# Side-chain swaps in a nanobody against a NusB/RsmB/TIM44 domain protein

The target is a NusB/RsmB/TIM44 domain-containing protein from unclassified Pelagibacteraceae.

Target sequence: MLNLNRNTRLFFFQYIFQREYSTDFELDEFIAKNIKKRPFNKRKLKSLYDSFEINNQMIKNLLSPDVLKKTNKISIFLIYAFFSEFLLDKEKKNILMGEYIKLSKDFLTNDEVKYFNFLLDDIAQKAP

Starting nanobody, numbered sequentially along the chain: EVQLLESGGGEVQPGGSLRLSCAASGFTLGRYQMSWYRQAPGKQREWVSTIFKDGTIYYAESVKGRFTISRDNAKNTLYLQMSSLRAEDTAVYYCATLYYDPDNLDTPISAYWGQGTLVTVKP

Computed backbone of the complex, before any changes:
Amino acid sequence: MLNLNRNTRLFFFQYIFQREYSTDFELDEFIAKNIKKRPFNKRKLKSLYDSFEINNQMIKNLLSPDVLKKTNKISIFLIYAFFSEFLLDKEKKNILMGEYIKLSKDFLTNDEVKYFNFLLDDIAQKAP
Amino acid sequence: EVQLLESGGGEVQPGGSLRLSCAASGFTLGRYQMSWYRQAPGKQREWVSTIFKDGTIYYAESVKGRFTISRDNAKNTLYLQMSSLRAEDTAVYYCATLYYDPDNLDTPISAYWGQGTLVTVKP
Repeated sequence: MLNLNRNTRLFFFQYIFQREYSTDFELDEFIAKNIKKRPFNKRKLKSLYDSFEINNQMIKNLLSPDVLKKTNKISIFLIYAFFSEFLLDKEKKNILMGEYIKLSKDFLTNDEVKYFNFLLDDIAQKAP
Repeated sequence: EVQLLESGGGEVQPGGSLRLSCAASGFTLGRYQMSWYRQAPGKQREWVSTIFKDGTIYYAESVKGRFTISRDNAKNTLYLQMSSLRAEDTAVYYCATLYYDPDNLDTPISAYWGQGTLVTVKP
């Protein structure tokens, strides 16, 4: 159960990473490449994808140009993933913050995780 | 079934005004976030505005102060009141939502889009 949701969030983060760096990326192709690597929740991934597609420009507007410019890309894409999921279930804000902080430790240094935590908290307070 | 139908597009002079409507069917519009998007020829789809179920509203910087999003829950309709229109506002305008069936939690949360309504601001 925990691994299933974590793997789904990991795949969603990887999808965002590839989409933001690639011009020829589609969700169906991403699923086809990854369907046999690890178990994940296809329905949850679809919902996260749709949330990102509807909300990503609004999410980017909530981040200042200075934050977007100064912050490493891994942290930025994890913020996009967090916010996309948070908008689907606002009641689970604190749980989702914890899950994305845990996920970030696989990619970020201790100092980067501290800054990521600050950014998550700041953005969650500004969210509707 | 969930459907969104935009209307109210047309030709308008610079500086003019136009009100777009998005009629929702198959769900209660006021229980979900609703967004307006637009797409000019040869460009990517651009977010315009979102209204959340609690009434919180956001606008893209390019339309802030000129466009007003609203809804009428009794008519199950989303609106975009556009004023001070400019040539760069020429686009097909779409409404969109993230919908889930509250009576069937096995269905995924999904994006639904209308077919669009064309707004042309004359030179």

Every structure and every effect on binding described here is computed, not measured.

1. With D106E installed, the nanobody is predicted to be about as good a binder as the starting design. In the binder's CDR3 loop, D106 makes a backbone hydrogen bond with target R43, whereas the longer glutamate only brushes that residue. The swap keeps a negative charge near the arginine, which may matter more than the hydrogen bond itself. The starting design remains the template, meaning the best design so far and the one on which the next mutant is built.

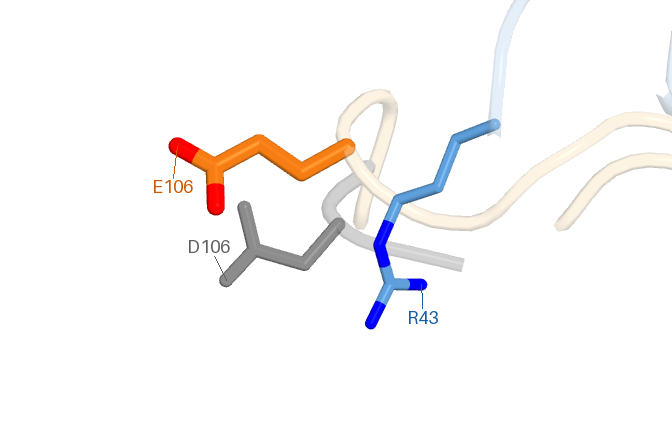
The D106E swap beside target R43, with the old side chain in gray, the new one in orange and the target in blue. In every panel, a dashed line is a polar contact in that particular model; the text goes by what most predictions agree on, which may be fewer bonds.

2. With F52L, the predicted affinity for the target falls. F52 in CDR2 rests against a nonpolar patch formed by target M58, L87 and P128, and with leucine in its place the nanobody cannot be positioned reliably. Leucine is also hydrophobic, so the patch probably favors the reach and broad face of the aromatic ring.

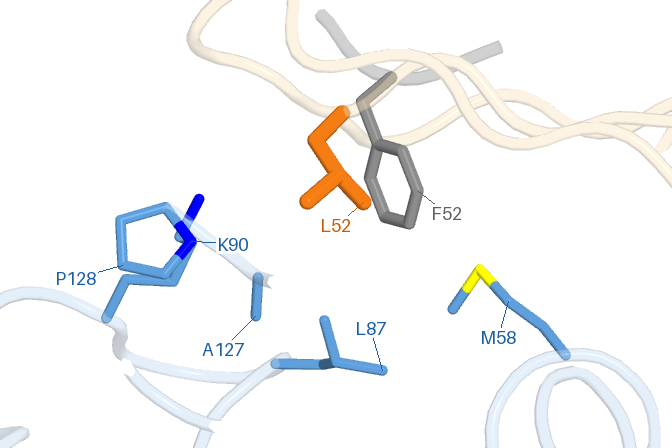
Binder swap F52L with target M58, L87, K90, A127 and P128.

3. The computed effect of Y58N, judged against the template, is a reduction in binding. The binder's Y58, also in CDR2, lies against target M58, L62 and P128 and hydrogen bonds to the backbone of target K126. The mutant gives no trustworthy complex to inspect, but asparagine is likely too short and polar to cover this greasy surface. Tyrosine stays in the template.

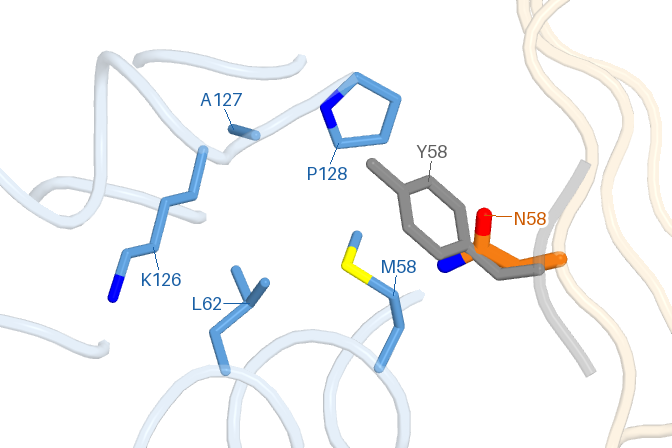
Binder swap Y58N with target M58, L62, K126, A127 and P128.

4. With T107E in place, the nanobody is expected to be a better binder. This CDR3 position only grazes target R43, whether it holds threonine or glutamate, although nearby binder I109 gains a packing contact with target S47. Attraction between the new negative charge and the arginine could contribute, as could a small shift in how the loop sits, but no salt bridge appears. This mutant becomes the template.

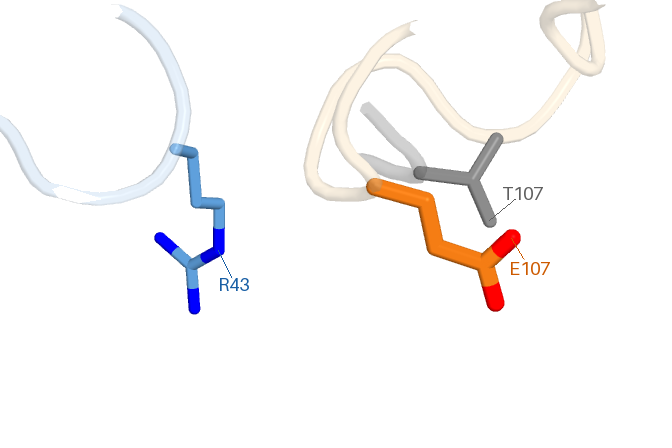
Binder swap T107E next to target R43.

5. With T50V, modelled affinity drops sharply. In the template, T50 of CDR2 touches target M58, while the mutant has no dependable binding orientation. Valine is nearly the same size as threonine and would seem a natural partner for methionine, so this contact does not explain the loss. One possibility is that the threonine hydroxyl helps to organize the nanobody's own binding face.

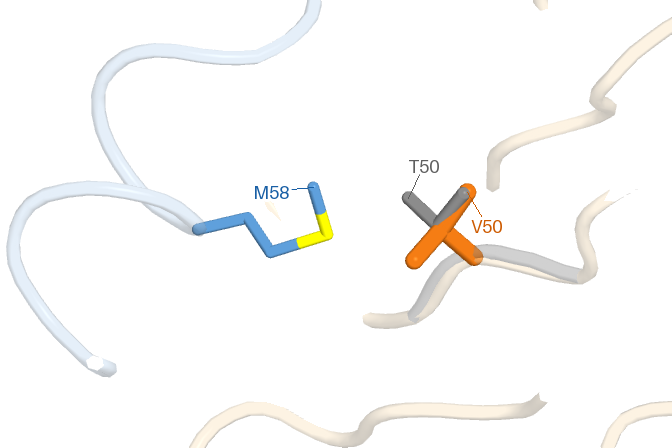
The T50V mutant overlaid on the template's pose, with target M58.

6. The predicted effect of L98Q on binding is a large reduction. L98 in CDR3 nestles against D50, S51 and I54 on a target helix, and with glutamine there the arrangement of the complex becomes uncertain. An amide needs hydrogen-bond partners when it is shielded from water, which probably makes it a poor substitute for leucine beside the hydrophobic I54.

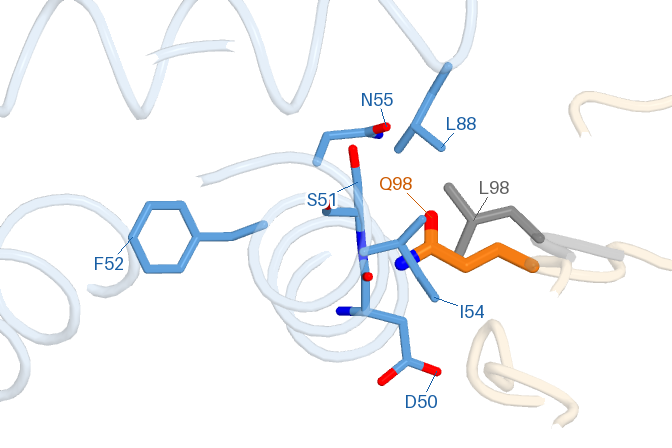
The L98Q mutant overlaid on the template's pose, with target D50, S51, F52, I54, N55 and L88.

7. With Y58M installed, the nanobody is predicted to be a superior binder. Methionine meets the same target residues as tyrosine, namely M58, L62 and P128, while binder T50 loses its contact with target M58. The tyrosine's hydrogen bond to target K126 is already absent in this template, so there is little to lose by removing the hydroxyl. Taken with the asparagine result, this suggests that the site rewards a sizeable nonpolar side chain, and that flexible methionine fits it better than a rigid ring. The template now carries Y58M/T107E.

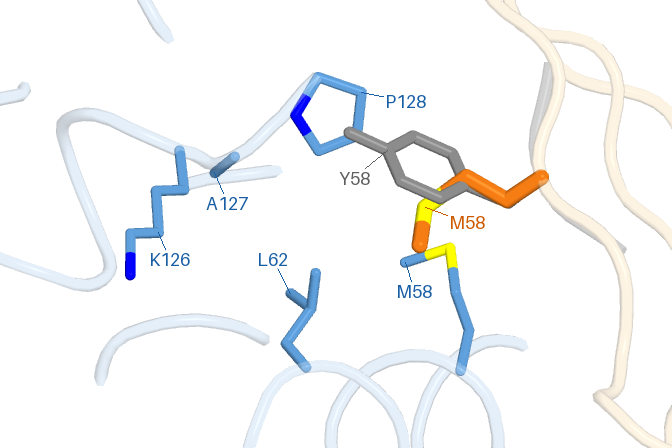
Binder swap Y58M with target M58, L62, K126, A127 and P128.

8. With P108G, computed affinity declines. The ring of P108 in CDR3 leans on target R43 and K46, whereas glycine makes only glancing contact with target R43 and S47. The swap removes packing surface and frees a backbone that proline holds in a narrow range of shapes. Either change could account for the decline, and proline is retained.

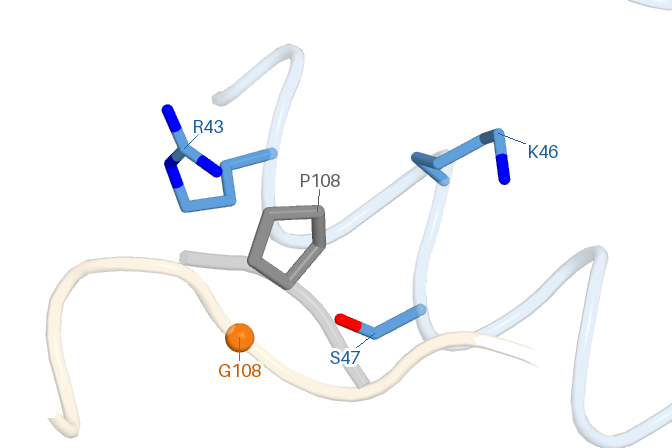
Binder swap P108G with target R43, K46 and S47.

9. Judged against the template, the effect of S110R on predicted binding is neutral. S110 in CDR3 hardly reaches target D50, while arginine lies against it and forms a salt bridge. At the same time, binder P108 loses its contact with target K46. The gain and loss may cancel, or the salt bridge may be worth little because both charges are already well served by water. The swap is not carried forward.

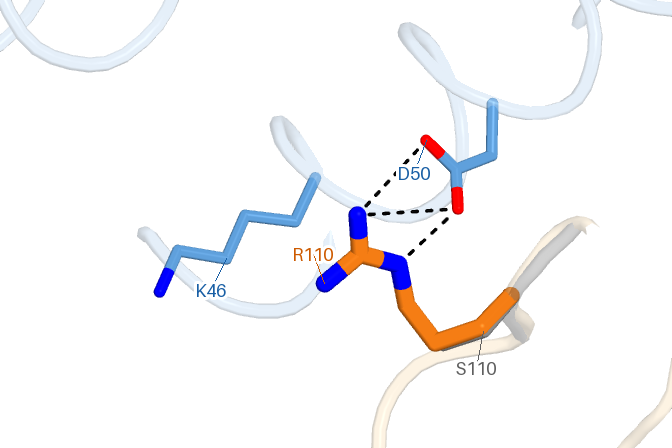
Binder swap S110R with target K46 and D50.

10. With L98K in place, the nanobody is expected to be a far poorer binder. Leucine's fit against target D50, S51 and I54 gives way to a complex that cannot be modelled with confidence. Lysine might look like a partner for D50, but any attraction seems to be outweighed by the cost of putting a charge into a snug, partly hydrophobic site.

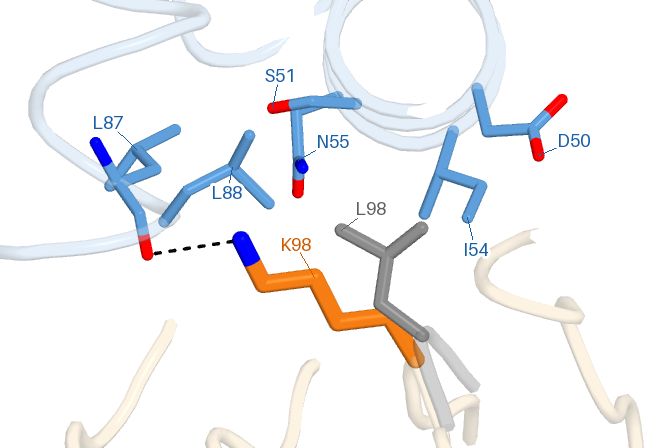
Binder swap L98K with target D50, S51, I54, N55, L87 and L88.

11. With T56A, predicted affinity stays about where it was. T56 in CDR2 contacts P128, the last residue of the target sequence, and alanine preserves that contact. Threonine's hydroxyl and extra methyl group therefore appear to add little here. With no clear gain from the swap, the template keeps threonine.

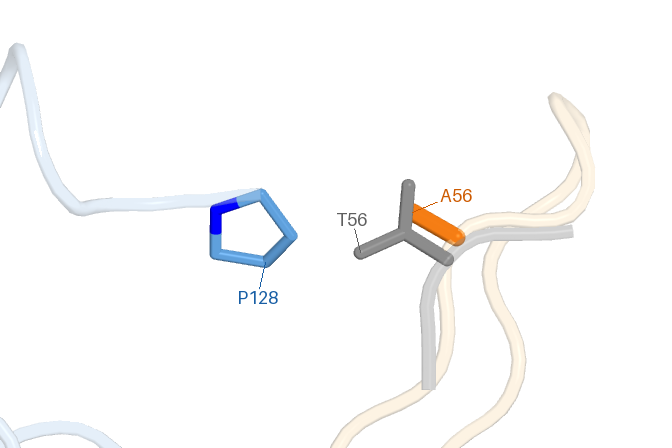
Binder swap T56A next to target P128.

12. The modelled effect of A111I is weaker binding than the template's. A111 in CDR3 makes a backbone hydrogen bond with target D50 and sits against both D50 and I54. Isoleucine keeps these interactions and also reaches target E53. Around target I54, however, binder S35 gains a contact while framework residue W113 loses one. The branched side chain may be wedging the surfaces into a less favorable fit despite the new contacts, so alanine stays.

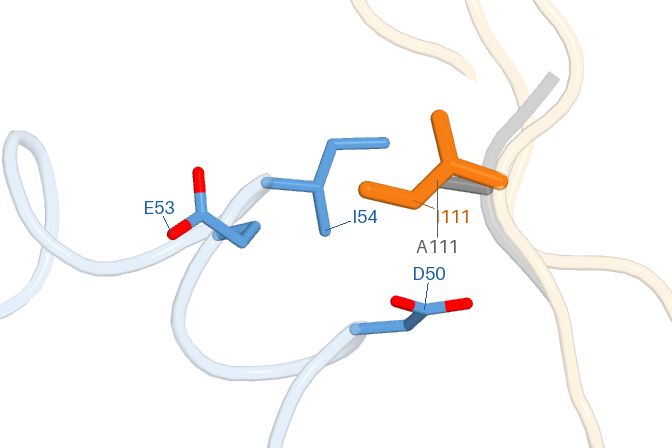
Binder swap A111I with target D50, E53 and I54.

13. With P108L installed, the nanobody is predicted to be a much inferior binder. Proline's contacts with target R43 and K46 can no longer be assessed, because the mutant finds no convincing placement on the target. Leucine offers ample nonpolar surface, yet it loses ground, as glycine does. That points to proline's compact ring and its hold on the CDR3 backbone as the likely requirements.

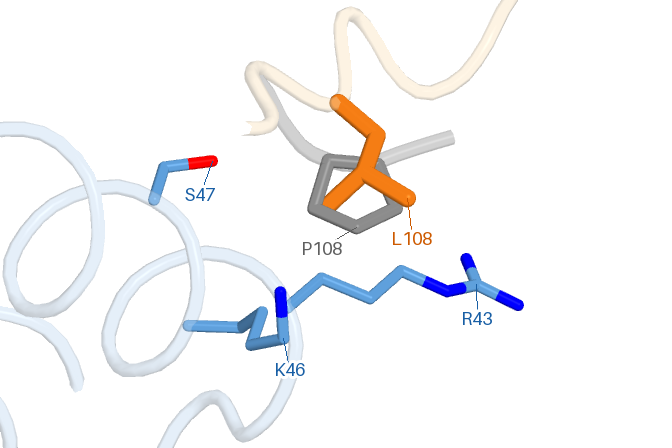
Binder swap P108L with target R43, K46 and S47.

14. With L98Q, this time made on the Y58M/T107E template, computed affinity again falls steeply. The swap removes the leucine that sits against target D50, S51 and I54, and once more the binding mode is unresolved. Methionine at binder position 58 apparently cannot make up for a polar residue at this separate part of the interface.

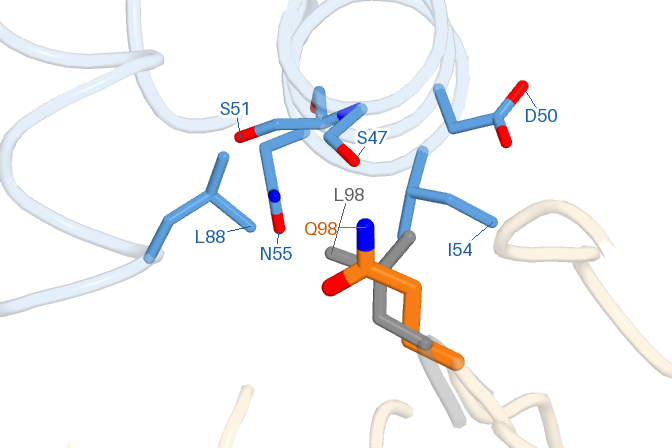
Binder swap L98Q with target S47, D50, S51, I54, N55 and L88.

15. The expected effect of L98F, relative to the template, is a large loss of binding. Phenylalanine keeps the position hydrophobic, but it too leaves the complex poorly defined. Its wide, rigid ring may not fit the space that leucine occupies against target D50, S51 and I54. Together with glutamine and lysine, it suggests that this site selects for shape as well as nonpolar character.

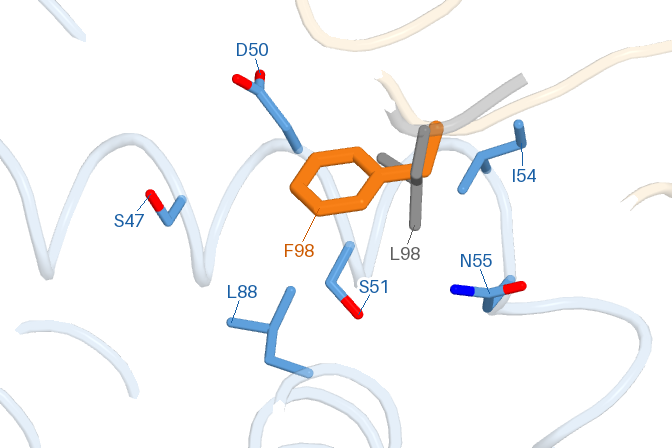
Binder swap L98F with target S47, D50, S51, I54, N55 and L88.

16. With A96W in place, the nanobody is modelled as a far weaker binder. A96 lies at the base of CDR3, just within reach of target I54, and the tryptophan mutant yields no reliable docked structure. A light contact need not mean that there is room to fill. The large indole probably collides with the target helix or with neighboring nanobody residues.

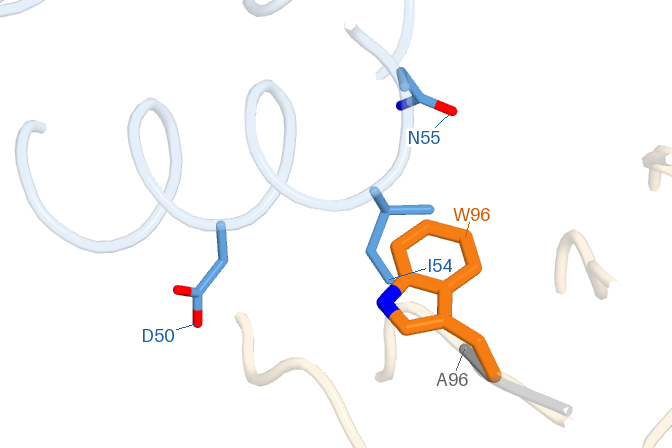
The A96W mutant overlaid on the template's pose, with target D50, I54 and N55.

17. With E107L, predicted affinity falls a long way. Glutamate and leucine each do no more than skim target R43, so direct contacts do not explain the difference. Glutamate does outperform both threonine and leucine at this CDR3 position, which fits the idea that a negative charge is useful near the target's basic R43 and K46. The template keeps E107.

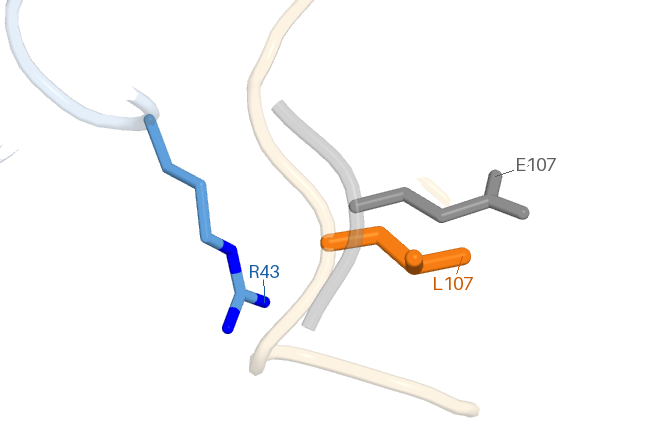
Binder swap E107L next to target R43.

18. The computed effect of Y100R on binding, judged against the template, is a large improvement. Neither tyrosine nor arginine at this CDR3 position makes a consistent contact with the target, so the contacts offer no explanation. Arginine might favor a useful loop shape or alter longer-range electrostatics, but both ideas are conjecture. The swap is kept.

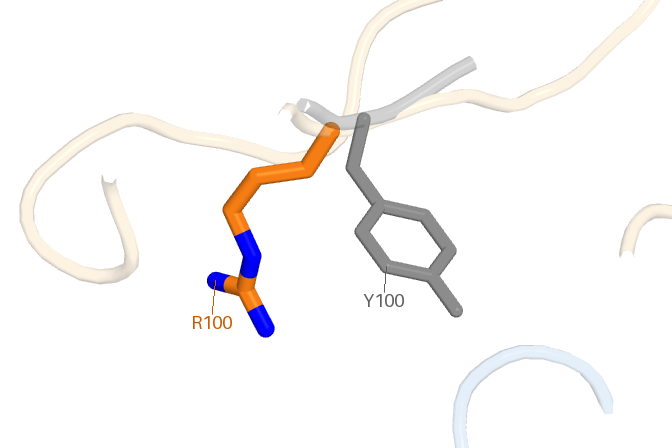
Binder swap Y100R, with no target residue close enough to be drawn.

The best design of the series is Y58M/Y100R/T107E. It is predicted to bind far better than the starting nanobody, and its interface is modelled with confidence.

Final sequence: EVQLLESGGGEVQPGGSLRLSCAASGFTLGRYQMSWYRQAPGKQREWVSTIFKDGTIMYAESVKGRFTISRDNAKNTLYLQMSSLRAEDTAVYYCATLYRDPDNLDEPISAYWGQGTLVTVKP

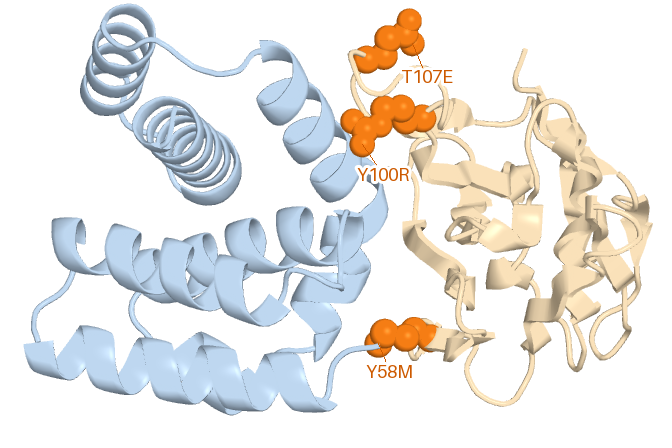
The whole final complex, with the target in pale blue, the binder in pale orange and the side chains of Y58M/Y100R/T107E as orange spheres.

Against this target, the predictions favor well-fitted nonpolar side chains in two neighboring areas. The patch formed by target M58, L62, L87 and P128 is covered mainly by CDR2, which does best with an aromatic ring at 52, methionine at 58 and threonine at 50, while position 56 accepts either threonine or alanine. The helical surface around target D50, S51 and I54 calls for leucine at binder position 98 and small residues at 96 and 111, with framework W113 resting against I54.

Hydrogen bonds surround these areas in the final model. Binder Q33 pairs with target N55, and binder Y37 with the backbone of target I54. Backbone hydrogen bonds also link binder R45 and W47 to target Q57, and binder D106, I109 and A111 to target R43, S47 and D50, respectively. Most of these positions are never varied, so their individual worth is untested. Near target R43 and K46, the predictions favor glutamate at binder position 107 and proline at 108, with either acidic residue at 106. They also prefer arginine to tyrosine at 100, a reminder that loop residues can matter without a lasting contact.

The swaps to avoid, by the same predictions, are polar, charged or aromatic replacements for binder L98, added bulk at 96 or 111, leucine at 52 or 107, a short polar residue at 58, valine at 50, and loss of the proline at 108. An extra contact is not enough by itself, since neither the salt bridge from position 110 nor the longer reach of isoleucine at 111 improves predicted binding.